Side-chain changes in a nanobody modelled against a Flavobacterium RelE/ParE family toxin

The target is a type II toxin-antitoxin system toxin from Flavobacterium, or possibly one domain of it: MEVIWTEKAEKTYSKNYEYLVENWSLTIAEKFDEEVLKTIDIISKNPHLGLYNRDFDFSSILVVKQITLFYTVVGGKILLLLFHDNRQKEVKDLF

The starting binder is a nanobody of 122 residues: QVQLVETGGGLVQAGGSLRLSCAASGNTSNILVMGWYRQAPGKQRELVAAILDSGITEYADSVQGRFTISRDNAKNAVYLQMNSLTPEDTAVYFCNAKLKFLTSPSEKRDYWGQGTQVTVSS

In silico complex, binder last:
């Protein structure tokens, strides 16, 4: 299934990567990046593996303990919505 | 497809300086991070310094305060200024670039230069 990056997904991915380099290390940021690629591959083959939220019509899947990927399926394609830092209090404030 | 070309290695006396350069060509618009790694004989390759397109830097503890990484975004080049060199800095130095935003796990995101020898004599 084709995967499309939204501008918000690109920006939040980069912000999380930069945070990890700045506050932890390049090694940790690279591990996050590897998990992102792995997660995208998984959902491209099995888009229903994420936790579906009916009220907002999106799915979520954990990339690493601290970061959740939000995505939706539209027109037979996977639309990556954002990479959320789980230490933020409320996901609804992001939509 | 990114190609990396390293220059600036050579022989230098202890206490001296060298400046390494790495120019990236090809599809360079997606470069997320560039950096320098080094490998001394009998040791594993280790990070020396990295710089993100945002300007955030990381240095190995052993080079902090002596080495400075910088980036020229217009030229897609990264530089490593190495000051106060010691024989322990002797190694092959490799330029590395990692790309953003790939949607396929089969796509190569991690590119390496050929390496340049730095030799610091006592």

The site is mostly helical. It combines the target's aromatic W5, Y13 and Y17 and aliphatic V21, L26 and L37 with the acidic E10, E18, E22, E30 and D33. Residues are numbered sequentially along each chain, without an antibody numbering scheme. All structures are computed, and every statement about binding rests on a prediction, not a measurement. Each mutant changes the binder and is compared with the reference, the best design so far, which is initially the starting sequence.

The first mutant, L52F in CDR2, ranks lower than the reference. Leucine here lies against target Y17, E18 and V21, whereas with phenylalanine the complex cannot be modelled with confidence. The rigid ring may be too bulky for this patch, although no reliable structure is available to show it.

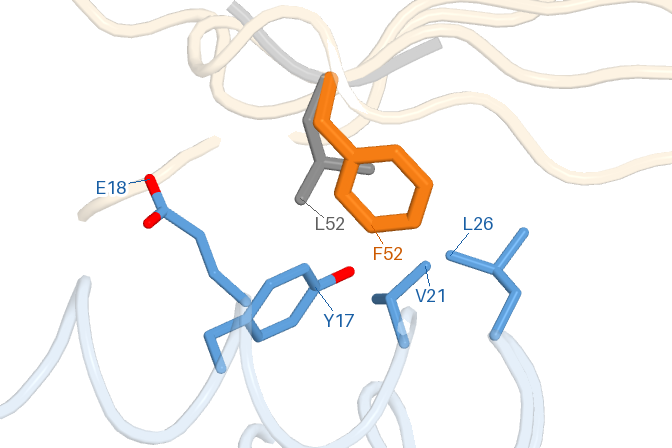
L52F laid onto the earlier pose beside target Y17, E18, V21 and L26, with the old side chain gray, the new one orange and target residues blue. Each close-up shows one of several predicted models, with close polar atoms joined by dashes; only those that persist from model to model count as bonds in the text.

L102Y, in CDR3, leaves the ranking essentially unchanged. The leucine only grazes target L37. Tyrosine rests against target W5, D33 and L37, hydrogen bonds to D33 and its backbone, and makes a backbone hydrogen bond to W5. These added contacts bring no predicted benefit, and leucine is retained.

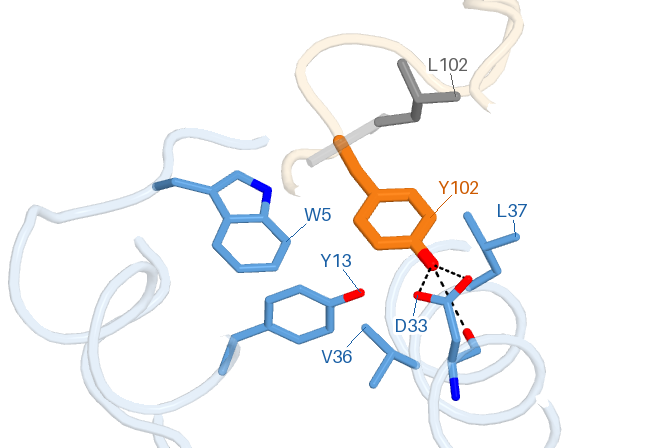
L102Y with target W5, Y13, D33, V36 and L37.

With L52Y, the nanobody is expected to be a weaker binder. As with phenylalanine, the leucine's fit against target Y17, E18 and V21 gives way to an uncertain pose. The hydroxyl offers no rescue, which suggests that the ring itself is the difficulty.

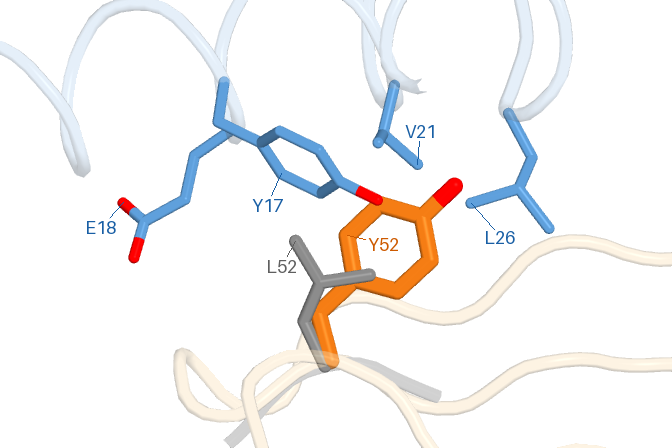
L52Y laid onto the earlier pose, with target Y17, E18, V21 and L26.

V33R, in CDR1, ranks higher and becomes the reference. Valine scarcely reaches target Y17 and L26, while arginine hydrogen bonds to Y17 and forms a salt bridge with target E30. A close approach between like charges, binder D53 and target E18, also disappears. The gain plausibly comes from a long, positive side chain reaching polar partners that valine cannot use.

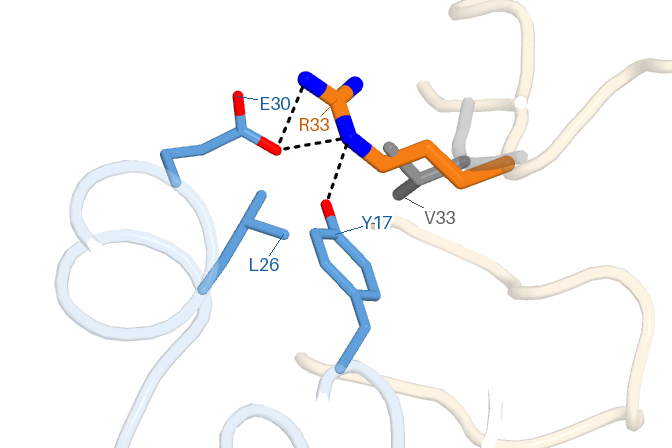
V33R with target Y17, L26 and E30.

The CDR2 change I56H lowers the ranking. Isoleucine lies along target E18 and E22, but histidine keeps only E22. Binder L52 also loses target Y17, and binder E58 trades its packing on target L26 for V21. A branched hydrocarbon seems to suit the glutamates' carbon stems better than a flat, polar ring does.

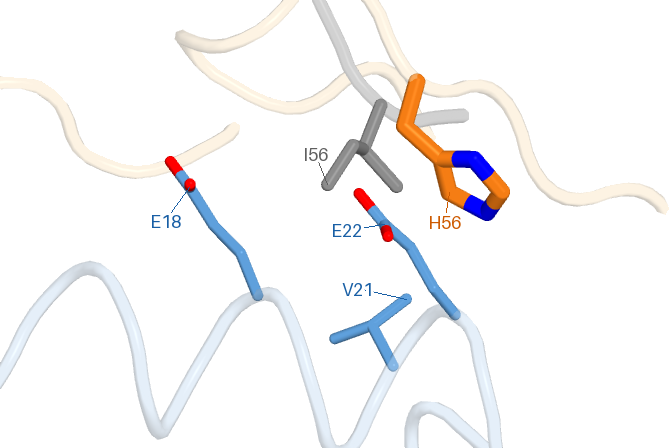
I56H with target E18, V21 and E22.

P105N, in CDR3, ranks about level with the reference and is not adopted. Proline touches target D41, whereas asparagine merely brushes target V3 and I40. The D41 contact thus appears dispensable.

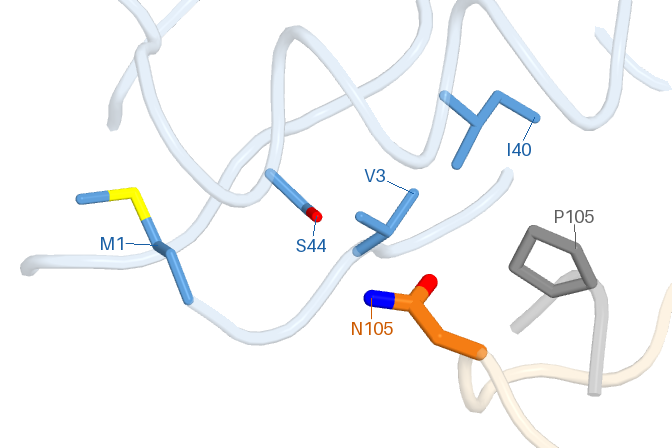
P105N, with the old binder laid onto the new pose, near target M1, V3, I40 and S44.

K98N, also in CDR3, is expected to be a much weaker binder. In the reference, the lysine forms salt bridges with target E30 and D33; with asparagine, no dependable pose emerges. The shorter, neutral amide presumably lacks both the reach and the charge to engage this acidic pair.

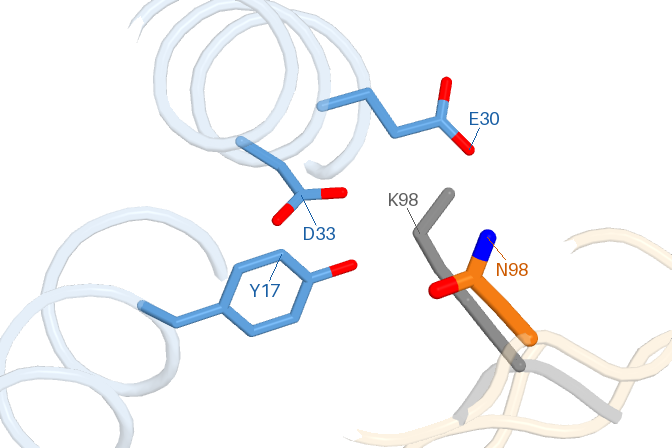
K98N with target Y17, E30 and D33.

F101P, in the same loop, ranks far higher and is carried forward alongside V33R. Phenylalanine lies against target W5 and E10. Proline sits against target W5 and Y13, with a backbone hydrogen bond to W5, and the neighbouring binder K100 gains a salt bridge to target E10. Proline restricts the backbone, so it may hold CDR3 in a shape that suits these contacts, while its small ring leaves E10 accessible.

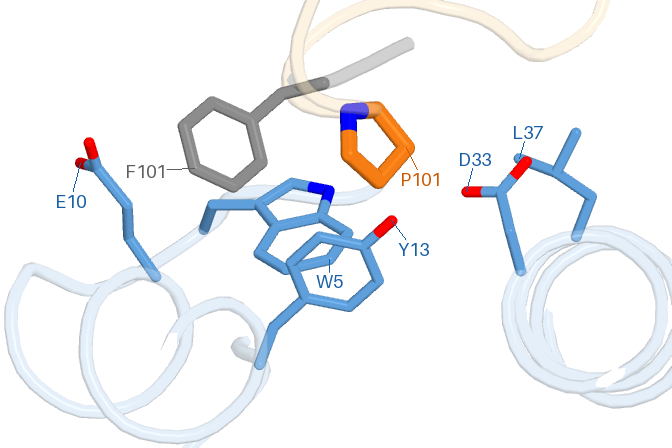
F101P with target W5, E10, Y13, D33 and L37.

The CDR1 mutant L32Q ranks below this new reference. Leucine rests against target Y13 and Y17. Glutamine keeps both contacts and adds hydrogen bonds to them, but binder D53 again approaches target E18. The new bonds may not repay the cost of burying an amide and bringing like charges together.

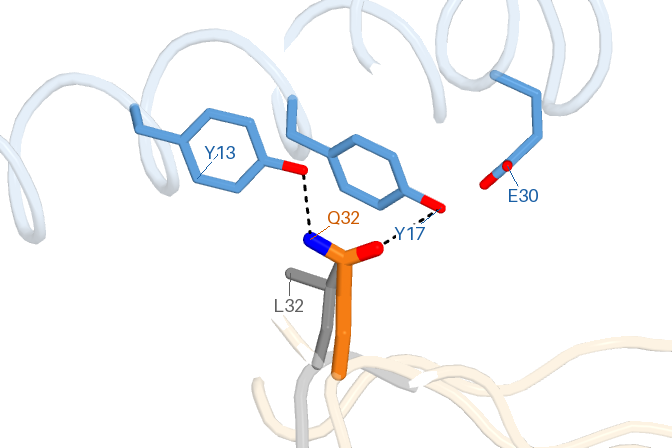
L32Q with target Y13, Y17 and E30.

L32P ranks far lower. The leucine's contact with target Y13 and Y17 is replaced by a pose too uncertain to interpret. Proline could distort CDR1 or simply fall short of the tyrosines, and the model does not distinguish these explanations.

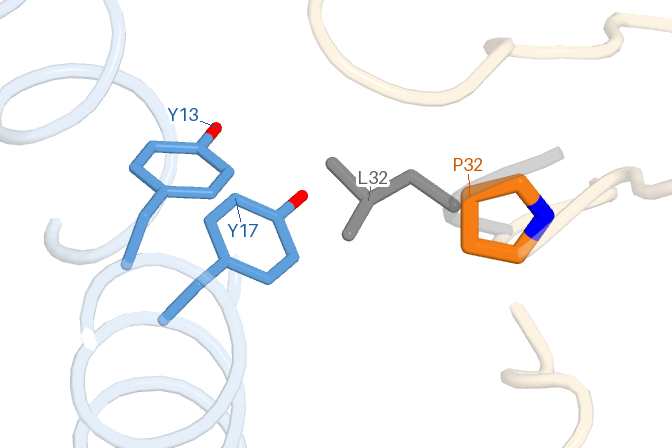
L32P with target Y13 and Y17.

A weaker binder is expected from P101M. Methionine still touches target W5, but exchanges Y13 for V36 and L37 and lacks proline's backbone hydrogen bond. Other contacts go too: binder K100 with target E10, L32 with target Y13, and L102 with target W5. Since both methionine and phenylalanine fall behind proline, loop shape probably matters more here than hydrophobic bulk.

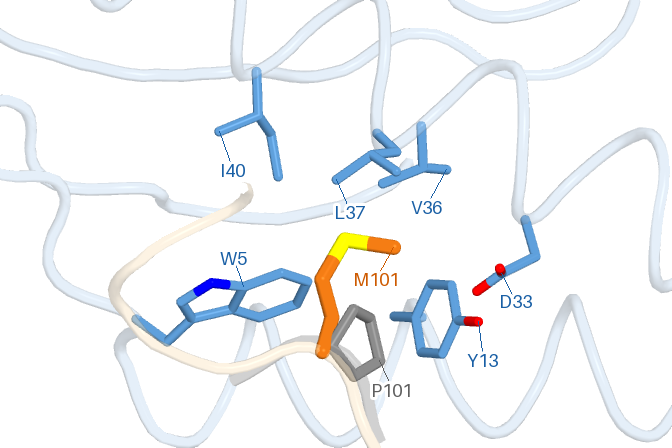
P101M with target W5, Y13, D33, V36, L37 and I40.

K100G also ranks lower. Glycine makes no persistent contact with the target, so the lysine's salt bridge to target E10 is lost, and binder P101 no longer hydrogen bonds to target W5. A new hydrogen bond from binder S54 to target E18 does not compensate. Both the missing charge and a more flexible loop may contribute.

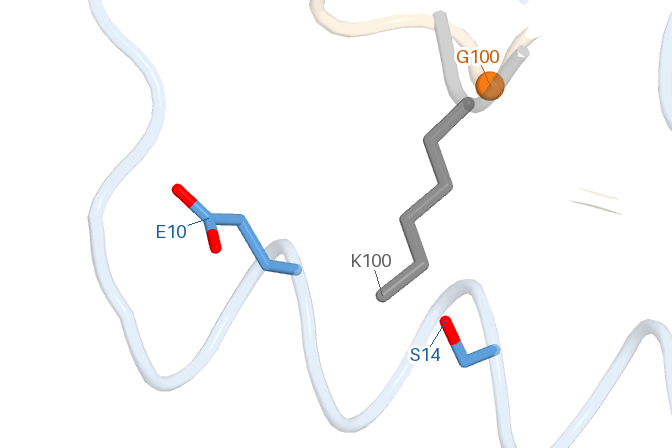
K100G with target E10 and S14.

With L32R the ranking falls sharply. Arginine stays against target Y17 but leaves Y13 for a hydrogen bond to S14. In CDR2, binder D53 nears target E18, S54 loses its contact there, and E58 loses target S25 and the backbone of L26. Binder P101 and R109 pick up target L37, without offsetting the decline. Taken with glutamine and proline, this suggests that the tyrosines favor a nonpolar partner of leucine's reach.

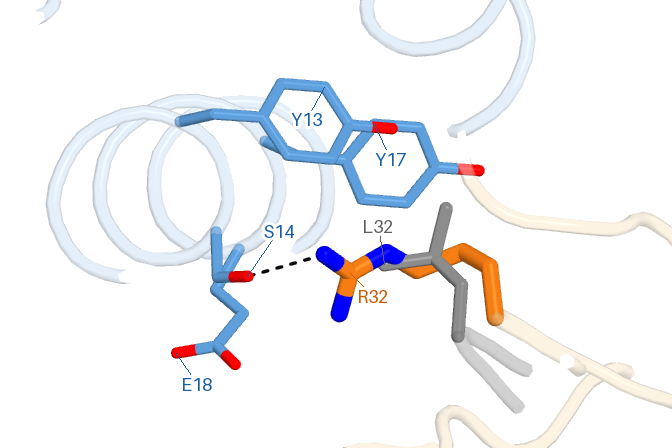
L32R with target Y13, S14, Y17 and E18.

R109Q, in CDR3, is expected to be a far weaker binder. The arginine's salt bridge to target D33 becomes a neutral hydrogen bond, accompanied by contact with target L37. Binder K98 gains packing against D33, while binder E58 loses its hold on target S25 and L26. The ionic pair may therefore help position the whole nanobody.

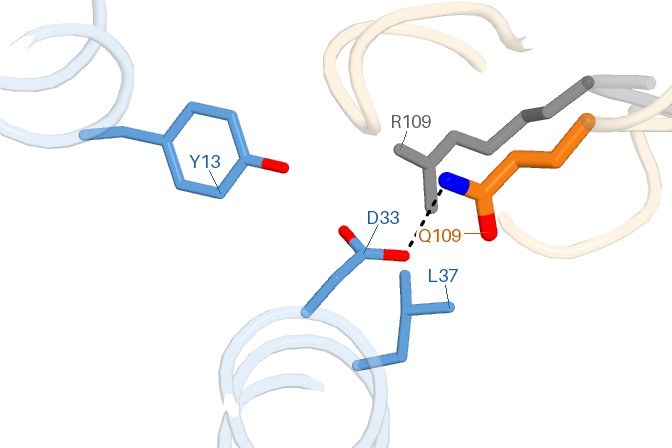
R109Q with target Y13, D33 and L37.

E58D makes no appreciable difference to the ranking, and glutamate stays. The shorter aspartate gives up target S25, but still lies against L26 and hydrogen bonds to its backbone. Those shared contacts appear to be sufficient at this CDR2 position.

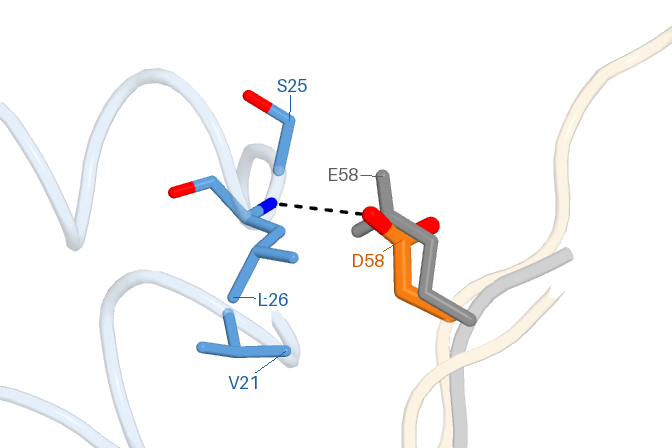
E58D with target V21, S25 and L26.

L52A ranks much lower. Alanine keeps none of the leucine's steady contacts with target Y17, E18 and V21. Binder I56 loses E18 and D53 moves close to that acid, although binder R109 gains target L37. With the aromatic mutants, this points to a need for intermediate size: alanine seems too small, and the rings too large or rigid.

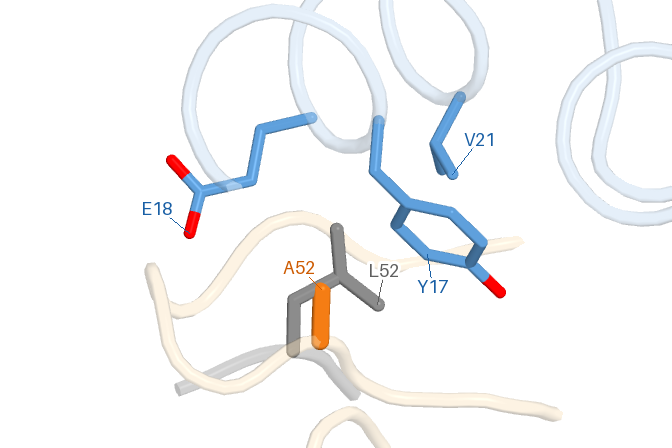
L52A with target Y17, E18 and V21.

For R109K, a much weaker binder is expected. Lysine preserves the positive charge, yet the salt bridge to target D33 disappears and the residue has no lasting target contact. Binder K98 again gains packing against D33. As neither lysine nor glutamine substitutes, the position probably depends on the length and forked, charged tip of arginine.

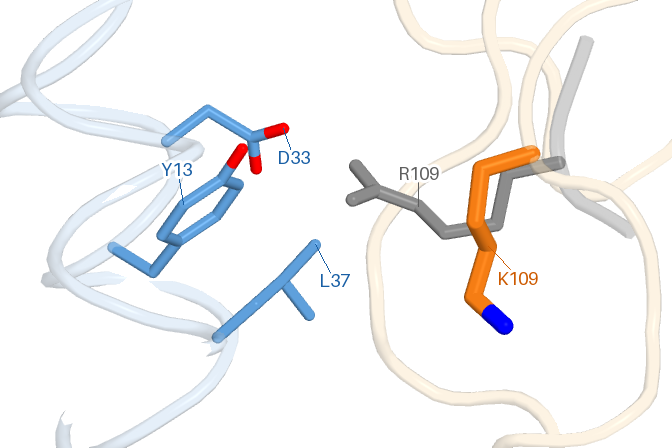
R109K with target Y13, D33 and L37.

The best design overall is V33R+F101P, which ranks far above the start and has a confidently predicted interface: QVQLVETGGGLVQAGGSLRLSCAASGNTSNILRMGWYRQAPGKQRELVAAILDSGITEYADSVQGRFTISRDNAKNAVYLQMNSLTPEDTAVYFCNAKLKPLTSPSEKRDYWGQGTQVTVSS

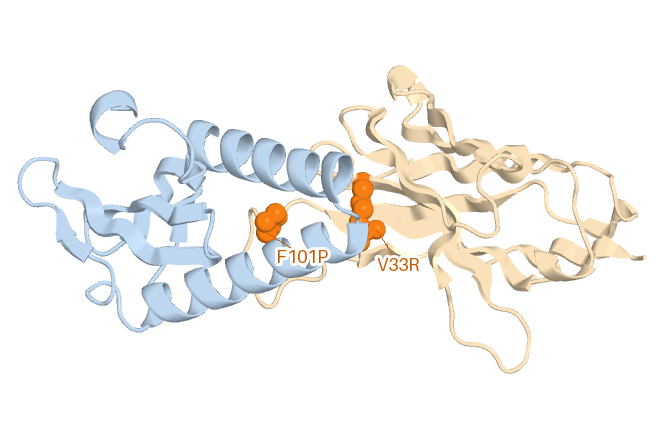
The final complex, with the target pale blue, the binder pale orange and the side chains that differ from the start as orange spheres.

Against this target, the predictions favor positive side chains that reach particular acids: binder R33 for target E30, K98 for E30 and D33, K100 for E10, and specifically arginine at 109 for D33. Between these, they favor aliphatic packing, with binder L32 against target Y13 and Y17, L52 against Y17, E18 and V21, and I56 along E18, V21 and E22. Proline at binder position 101 suits target W5 and Y13, probably by shaping CDR3. Binder position 58 accepts either acid beside target L26, and positions 102 and 105 tolerated the changes tried before F101P.

The predictions disfavor aromatic rings or alanine at 52, polar residues or proline at 32, histidine at 56, bulky side chains at 101, and removal of the CDR3 positive charges at 98, 100 and 109. Several lower-ranking mutants also bring binder D53 close to target E18, an arrangement probably best avoided. Added hydrogen bonds alone do not ensure a higher rank, and appear most useful when the surrounding packing and charge pairing are preserved.